# Shaping a minibinder against a DUF2004 domain protein

The target is a DUF2004 domain-containing protein. Its binding site spans a helical surface, a C-terminal strand and neighbouring loops, with methionines and aromatic residues set among many acidic side chains.

Target sequence: MSDHADEVTRREHAARQAIKNGFDMEDEESGVAMFVAFHLEELAPDYWQARTGTPRPDPSAVLDVLELHGHWGEDDEMEYFDFTLPGGVTDYVISVHFDAKGKVAEISMES

The starting design is a 66-residue minibinder: RRAAAFRPTLPDPNGEPLGTFRFSRDDPDLERDIDEYIRVAERLPPETREEALRFLEFFLRWIRRR

Co-folded model of the target and the binder:
């Protein structure tokens, strides 16, 4: 039985929930909101049409297309979970940092 | 949960990262950090520099809305 694989799965789910739970386009200090706003401005309407079914999706719909880019760092590579947009269209990620207790400590926009 | 931070890494044209930056509205050194980001970005190849400065412009518009 792989306890590591189970914990990676748990942390991915926790990270996705933390991203959605913290999402507030009115919060200018939110890295998630900044990521969404930047990419809605920068990526072509055709990108969004293909990924969300509309050329101008609601901001929350952007969160639904995020993909896990990878996980890395200490704690057996489970310290950071990075999410980004599909298609290789950006070098930016939403990075979720887990503390030593396995809880979400911080969410940021990174490159 | 901490306030959101943007942490861009500007690549060194010669293969090493030129700097990792942290931008937050509540950063007391924000103006200094922006100045350093611009200084480093101006030394990048034109395409890379344009992208870095375009994001900075977005960030400044983003935080000024409030």
């Amino acid at each position: 039985m792989s306890d590591h694989a189970d914990e990676v799965t748990r942390r991915e789910h926790a990270a996705r929930q933390a991203i959605k739970n913290g999402f507030d386009m009115e919060d200018e200090e939110s890295g998630v909101a900044m990521f969404v706003a930047f990419h809605l401005e920068e990526l072509a309407p055709d990108y969004w049409q293909a990924r969300t079914g509309t050329p101008r999706p609601d901001p929350s719909a952007v969160l639904d297309v995020l993909e896990l880019h990878g996980h890395w760092g200490e704690d057996d590579e489970m310290e950071y979970f990075d999410f980004t947009l599909p298609g290789g269209v950006t070098d930016y990620v939403i990075s979720v940092h887990f503390d030593a207790k396995g809880k979400v400590a911080e969410i940021s926009m990174e490159s | 949960r901490r306030a959101a931070a943007f942490r861009p890494t500007l690549p060194d044209p010669n293969g090493e990262p030129l700097g990792t930056f942290r931008f937050s509205r509540d950063d007391p050194d924000l103006e200094r950090d922006i100045d350093e980001y611009i200084r480093v970005a101006e030394r990048l190849p034109p395409e890379t520099r344009e992208e870095a400065l375009r994001f900075l412009e977005f960030f400044l518009r983003w935080i000024r809305r409030r």

Every structure and binding effect described here is a computed prediction, not an experimental finding. Each step mutates the working design, meaning the best binder so far, and only an improvement replaces it. Mutations always refer to the binder.

## The interface rim and the binder's second helix

Step 1 combines R2E, A5T and F59I. Binder Arg2 grazes target Glu106, Ala5 grazes target Glu29 and Met109, and Phe59, in the second helix, rests on target Met34. The variant is predicted to be a weaker binder than the starting design and is dropped. It has no reliable modelled pose, so the cause is uncertain, though adding an acid near Glu106 and shrinking the side chain on Met34 are both plausible costs.

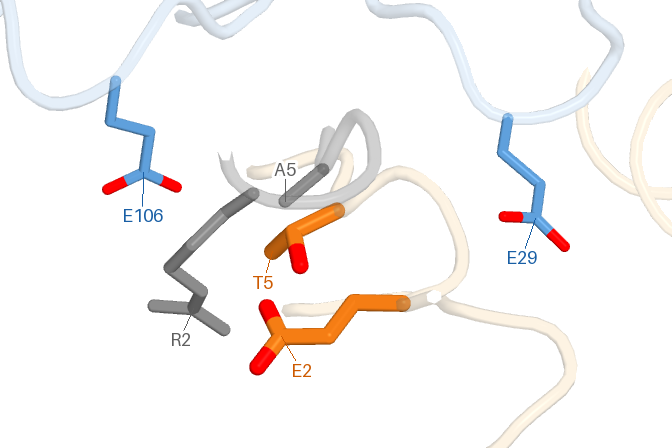
A5T and R2E near target Glu29 and Glu106, with old side chains in gray, new ones in orange and target residues in blue. Dashes in these pictures mark polar contacts in a single prediction; the description keeps to bonds found in a majority of the models.

Step 2 makes T9D, I63N and R65M at the rim. Thr9, in the binder's first strand, only brushes target Ser111, while its helical Ile63 and Arg65 brush target Glu28 and, for Arg65, Met25. This combination tends to leave predicted binding alone and is not kept. Its placement is uncertain, but such marginal contacts may have had little to lose.

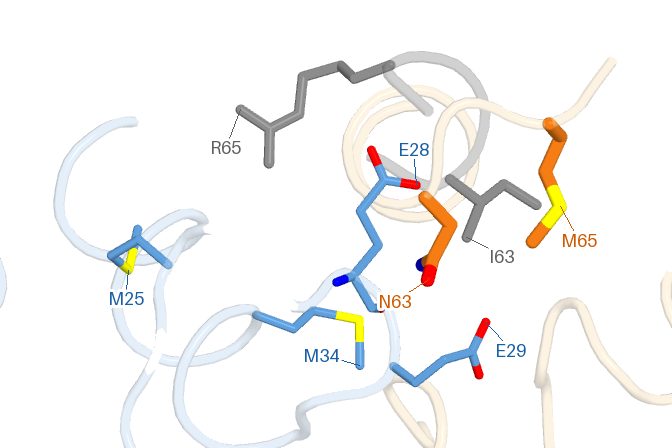
R65M and I63N laid onto the earlier pose, near target Met25, Glu28, Glu29 and Met34.

Step 3 pairs R54H with F55L in the second helix. Binder Arg54 forms a salt bridge with target Glu42, and binder Phe55 sits in a hydrophobic patch of target Met34, Phe38, Tyr92 and Met109. For this variant, predicted affinity stays level, so the working design stands. The new His54 hydrogen-bonds to Glu42 and leans on Phe38, while Leu55 keeps only Phe38 and Tyr92, and binder Phe6 leaves Tyr92. The histidine's packing may offset the leucine's shorter reach.

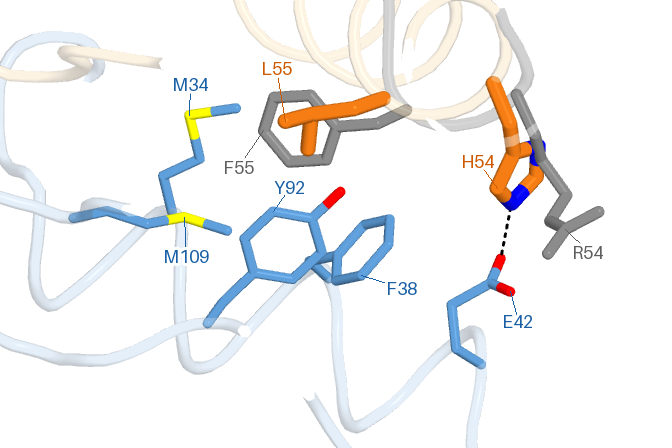
F55L and R54H with target Met34, Phe38, Glu42, Tyr92 and Met109.

Step 4 tries R65F alone, replacing the arginine that skims target Met25 and Glu28. The variant is modelled as an equally effective binder and is set aside. The ring finds no lasting partner. Binder Arg22 loses its salt bridge to target Glu106, and binder Arg25 its backbone hydrogen bond to target Glu29, which suggests that neither link is essential here.

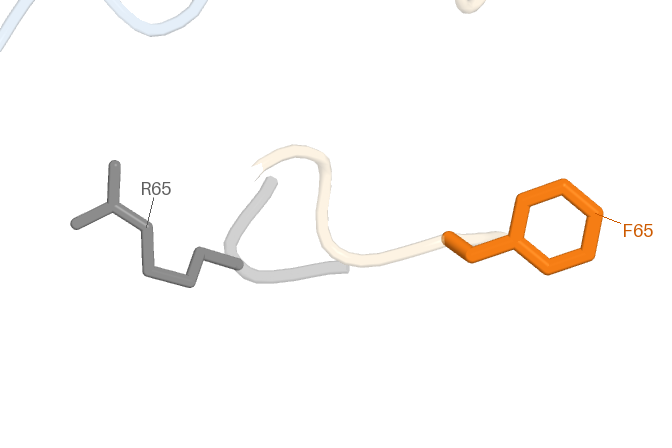
R65F with the old binder laid onto the new pose and no target residue close enough to draw.

## The N-terminal loop and the helix face

Step 5 brings A5P, F6P and D26A, all in loops. Binder Ala5 has only glancing contacts, Phe6 lies against target Met34, Tyr92 and Met109, and binder Asp26 sits near the like-charged target Glu29. This trio tends to improve predicted binding, and it becomes the working design.

The new Pro6 nestles against target Gly31, Met34 and Met109, while Pro5 and Ala26 touch only lightly. Binder Ala3 now meets target Ser30, and binder Ala4 rests on target Glu106 and pairs backbone to backbone with target Ile107, although binder Arg22 loses its salt bridge. Prolines restrict a backbone and may hold this loop ready to pair with the target's strand, while removing Asp26 probably eases repulsion. No one mutation can take the credit.

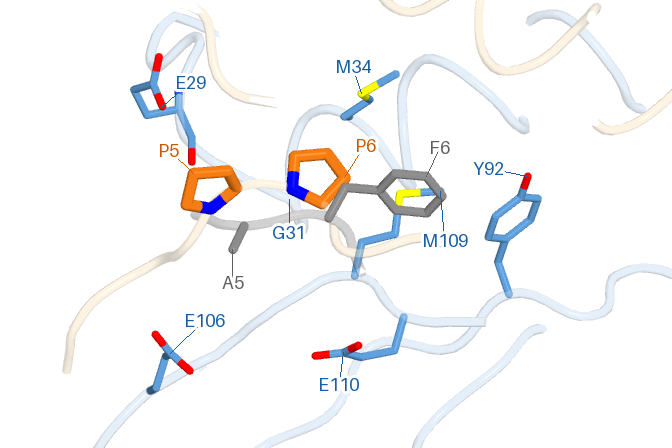
F6P and A5P among target Glu29, Gly31, Met34, Tyr92 and Met109.

Step 6 makes R7K, F58L and R66K. Binder Arg7, in the first strand, forms salt bridges with target Glu106 and Glu110 and hydrogen bonds with Ser108 and the Met109 backbone. Binder Phe58 covers Met34, Ala37, Phe38 and Glu41 on the target's helix. The binder's last residue, Arg66, bonds to the backbone of target Met25 and lies along Glu28. For this variant, predicted affinity falls sharply, and it is discarded. No dependable pose emerges. Each swap looks conservative, but lysine offers fewer hydrogen bonds than arginine and leucine less surface than phenylalanine, so the losses may add up.

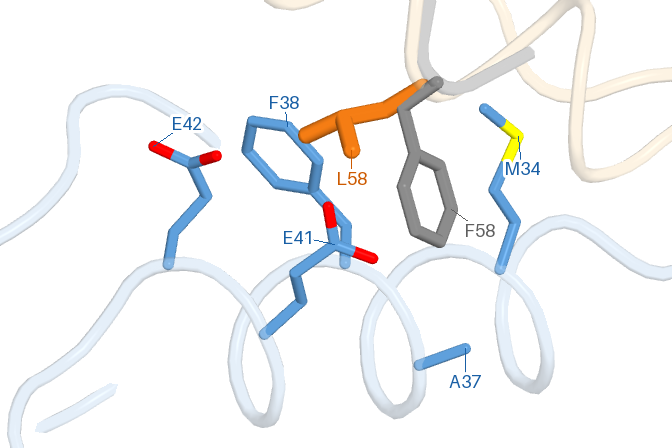
F58L laid onto the earlier pose, beside target Met34, Ala37, Phe38, Glu41 and Glu42.

Step 7 combines T9H, R54L and F55L. Binder Thr9 now hydrogen-bonds with target Ser111, while binder Arg54 and Phe55 still engage target Glu42 and the hydrophobic patch. The variant is predicted to be a far weaker binder than the working design and is dropped. It cannot be placed with confidence. Since F55L is tolerated in step 3, suspicion falls on His9 or on losing a polar partner for Glu42, though the surrounding sequence differs too.

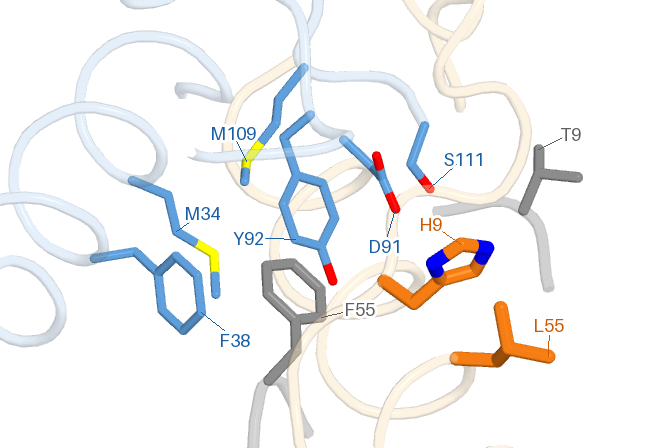
F55L and T9H laid onto the earlier pose, near target Met34, Phe38, Tyr92, Met109 and Ser111.

Step 8 changes only the phenylalanine lodged among target Met34, Phe38, Tyr92 and Met109. Consider F55W, which tends to worsen predicted binding severely, so binder Phe55 stays. There is no trustworthy pose to inspect, but the larger indole ring probably does not fit this space.

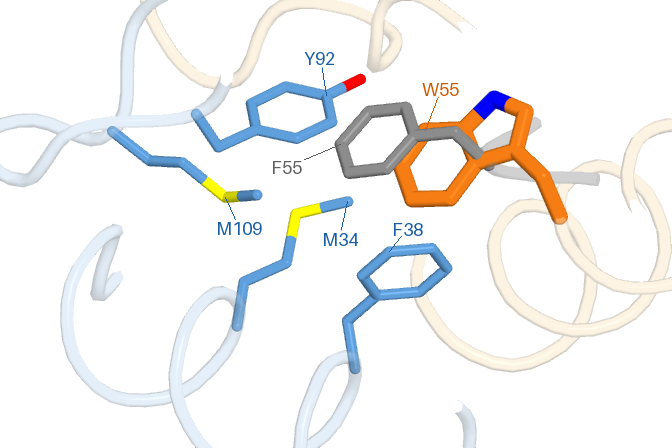
F55W with target Met34, Phe38, Tyr92 and Met109.

## The two ends of the binder chain

Step 9 introduces R2I and A3N in the N-terminal loop. Binder Arg2 pairs through its backbone with target Ile107, and binder Ala3 rests on target Ser30. For this variant, predicted affinity rises, and both mutations are carried forward. The new Ile2 keeps the backbone bond and adds packing against target Glu106 and Ile107, while Asn3 hydrogen-bonds to the backbone of target Gly22. Either or both may help fasten the end of the chain.

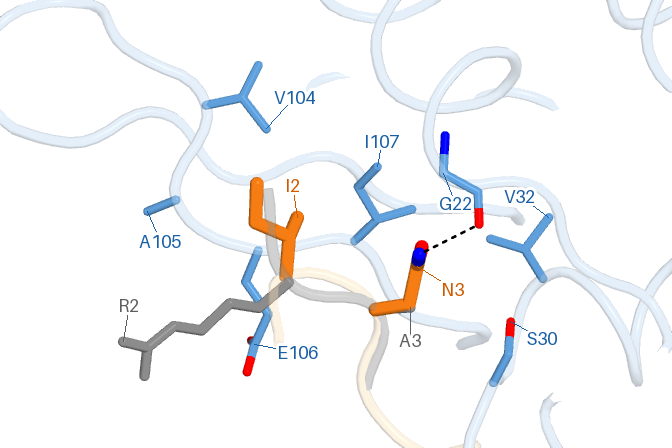
R2I and A3N near target Gly22, Ser30, Glu106 and Ile107.

Step 10 pairs F58V with W62R late in the second helix. Binder Phe58 covers the target's helix, and binder Trp62 lies over target Glu28, Ala33, Met34 and Ala37, with a hydrogen bond to the Glu28 backbone. The variant is expected to be a much weaker binder and is rejected. No convincing pose is found. The target's small alanines leave room for broad rings, and removing both rings probably strips away much of the buried surface.

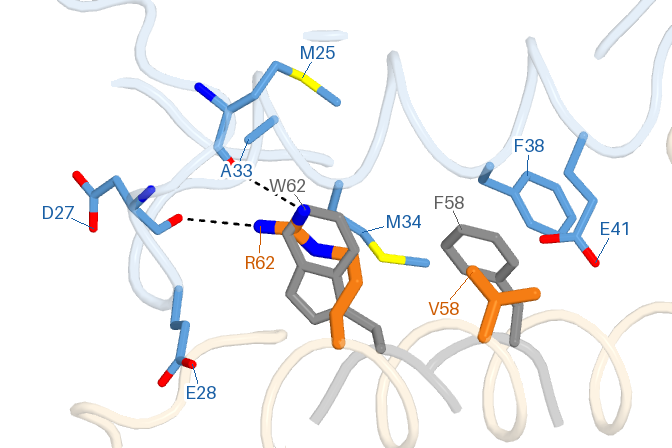
W62R and F58V with target Glu28, Ala33, Met34, Phe38 and Glu41.

Step 11 is R66Y. The binder's terminal arginine now forms a salt bridge with target Glu26, besides bonding to the Met25 backbone and lying along Glu28. This mutation tends to worsen modelled binding greatly and is not kept. The tyrosine holds no stable contact, and the binder shifts. Its Ile2 leaves the target's strand for target Phe38, and its Arg1 reaches target Gly88 and Asp91. Arg66 thus seems to tether the binder to the acidic loop and help set its whole orientation.

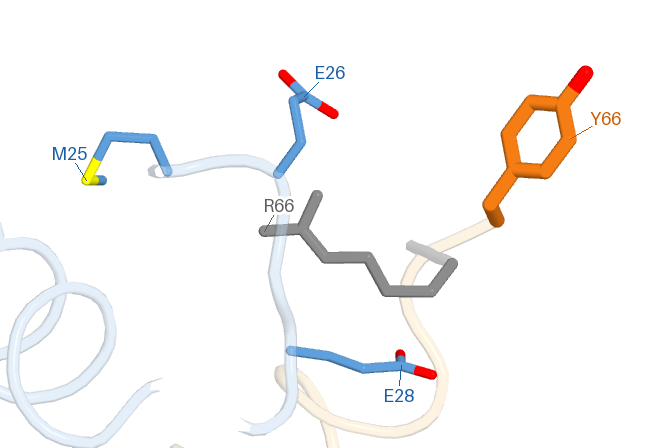
R66Y beside target Met25, Glu26 and Glu28.

## Along the target's C-terminal strand

Step 12 makes P8L in the binder's first strand, where the proline scarcely reaches target Met109 and Ser111. For the P8L variant, predicted affinity rises markedly, and it becomes the working design.

The new Leu8 presses against target Tyr92, Met109 and Glu110. Binder Arg7 gains packing on Glu110 but loses its bond to target Ser108. Binder Glu51 settles against target Asp91 and Tyr92, while binder Phe55 gives up target Met34 and Tyr92. Leucine probably covers hydrophobic surface that proline left open, and it restores a backbone NH, which generally suits a strand.

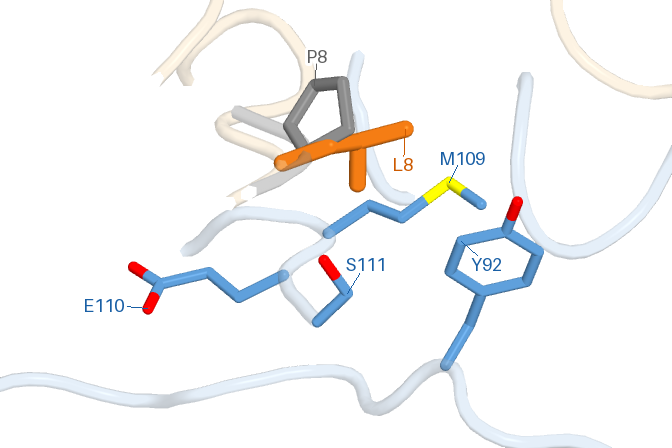
P8L with target Tyr92, Met109, Glu110 and Ser111.

Step 13 tries N3F and A4L. Binder Asn3 bonds to the backbone of target Gly22, while binder Ala4 pairs with the backbones of target Gly31 and Ile107 and touches Glu106. The variant is predicted to be an equally effective binder, so the working design stands. The new Phe3 contacts target Ile19, Gly22, Val32 and Ile107, and Leu4 repeats the alanine's contacts. Packing apparently trades evenly for a hydrogen bond at position 3, and position 4 seems to work mainly through its backbone.

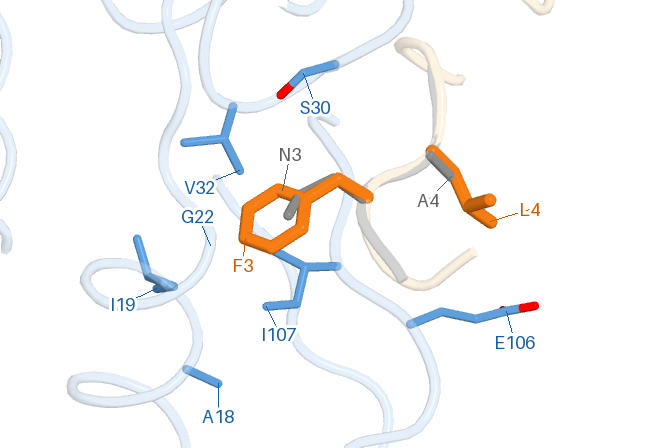
N3F and A4L near target Ile19, Gly22, Val32, Glu106 and Ile107.

Step 14 changes binder Ile2, which lies along target Ala105, Glu106 and Ile107. Consider I2P, which tends to leave computed binding alone and is not adopted. Proline loses Ala105 but keeps the other packing and the backbone bond to Ile107, so a compact nonpolar residue appears sufficient.

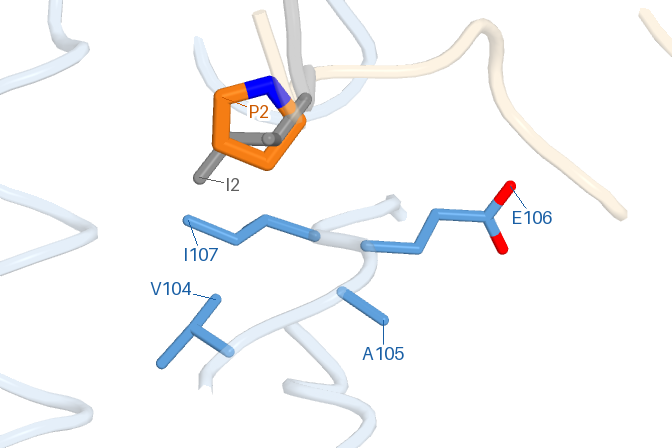
I2P beside target Val104, Ala105, Glu106 and Ile107.

## The second helix opposite target Tyr92 and Phe38

Step 15 reverses a charge with E51K. Binder Glu51 touches target Tyr92 and the like-charged Asp91. For this variant, predicted affinity stays level, and Glu51 remains. The lysine merely grazes Tyr92 and forms no salt bridge, while binder Phe55 regains Tyr92. Any relief from repulsion may be cancelled by the lost packing at position 51.

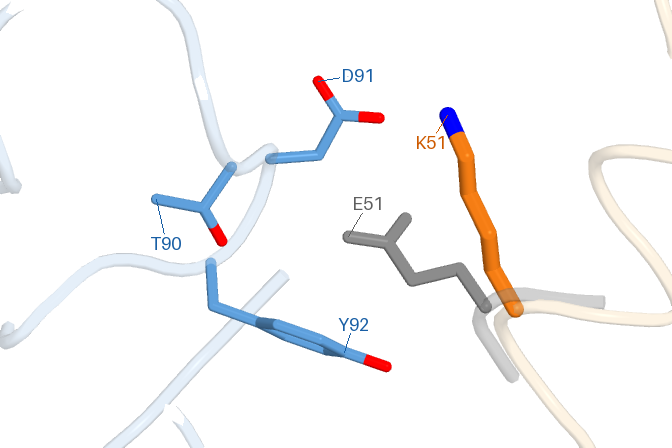
E51K near target Thr90, Asp91 and Tyr92.

Step 16 is F55A, at a ring that now rests on target Phe38 and Met109. The variant is modelled as a far weaker binder and is discarded. Alanine hardly reaches the patch, and binder Leu8 loses its hold on target Met109 and Glu110. New contacts elsewhere, including binder Trp62 on target Met25, do not compensate. The likely cause is a cavity that also loosens the neighbouring packing.

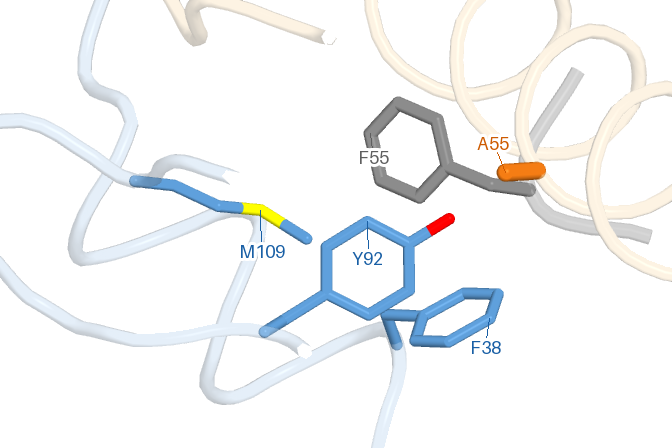
F55A with target Phe38, Tyr92 and Met109.

Step 17 combines N3E and E51Y, replacing the asparagine bonded to target Gly22 and the glutamate beside target Asp91 and Tyr92. This pair tends to leave predicted binding unchanged and is not carried forward. The new Glu3 rests on Gly22 without the hydrogen bond, while Tyr51 bonds to target Thr90 and leans on Tyr92. Both positions seem able to exchange one modest contact for another.

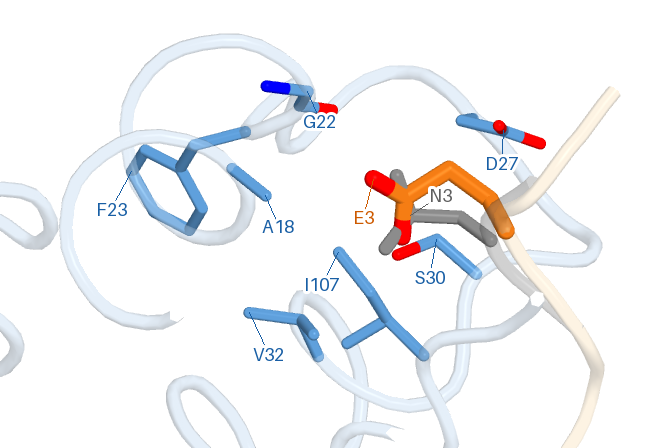
N3E among target Ala18, Gly22, Phe23, Val32 and Ile107.

Step 18 makes R7Y and F58K. Binder Arg7 forms a salt bridge with target Glu110 and a backbone bond with Met109, and binder Phe58 covers target Met34, Ala37, Phe38 and Glu41. For this variant, predicted affinity falls, so the working design is retained. The new Tyr7 keeps only the backbone bond. Lys58 gains a salt bridge to Glu41 but loses Met34, and binder Arg66 loses its bond to target Met25. The new ion pair probably cannot repay the lost one and the missing ring, though the two mutations are not tested apart.

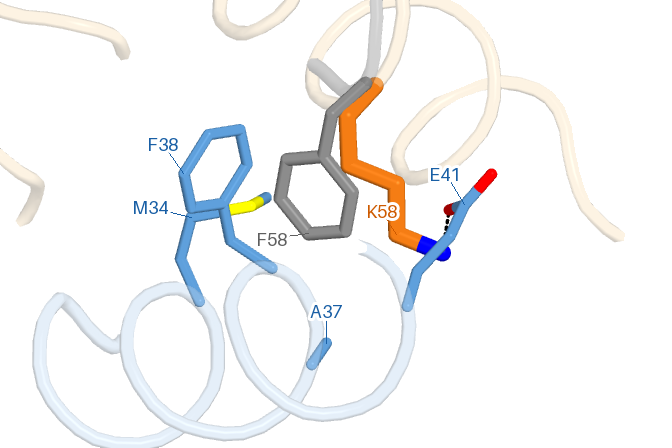
F58K beside target Met34, Ala37, Phe38 and Glu41.

## The whole interface

The best design overall comes from step 12. It carries R2I, A3N, A5P, F6P, P8L and D26A, has a confidently modelled interface, and is predicted to bind far better than the starting design.

Final sequence: RINAPPRLTLPDPNGEPLGTFRFSRADPDLERDIDEYIRVAERLPPETREEALRFLEFFLRWIRRR

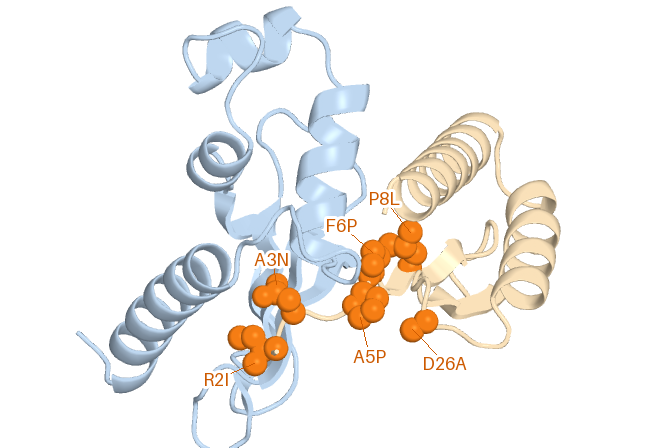
The final complex, with the target in pale blue, the binder in pale orange and side chains that differ from the start as orange spheres.

The predictions favor a binder whose N-terminal segment runs along the target's strand, with backbone bonds from positions 2, 4, 7 and 9 to target Ile107, Met109 and Ser111. Leucine at position 8, against target Tyr92 and Met109, is the clearest single gain. Position 2 suits isoleucine or proline, and prolines at 5 and 6 are favored as a group with alanine at 26. Binder positions 3, 51 and 65 accept varied chemistry.

On the second helix, the predictions favor a hydrophobic face over target Met34, Ala37 and Phe38. Position 55 needs the right size: phenylalanine fits, leucine is tolerated alongside His54, and alanine and tryptophan are strongly disfavored. Binder Phe58, Phe59 and Trp62 are best left aromatic, although that evidence comes only from combined mutations.

Around this core, the predictions favor basic or polar partners for the target's acids, most clearly binder Arg66 by target Glu26, and more tentatively Arg7 by target Glu110 and arginine or histidine at 54 by target Glu42. They argue against overfilling or emptying the space at position 55, trading the helix's aromatic rings for charges, and replacing the terminal arginine with a side chain that cannot hold the acidic loop.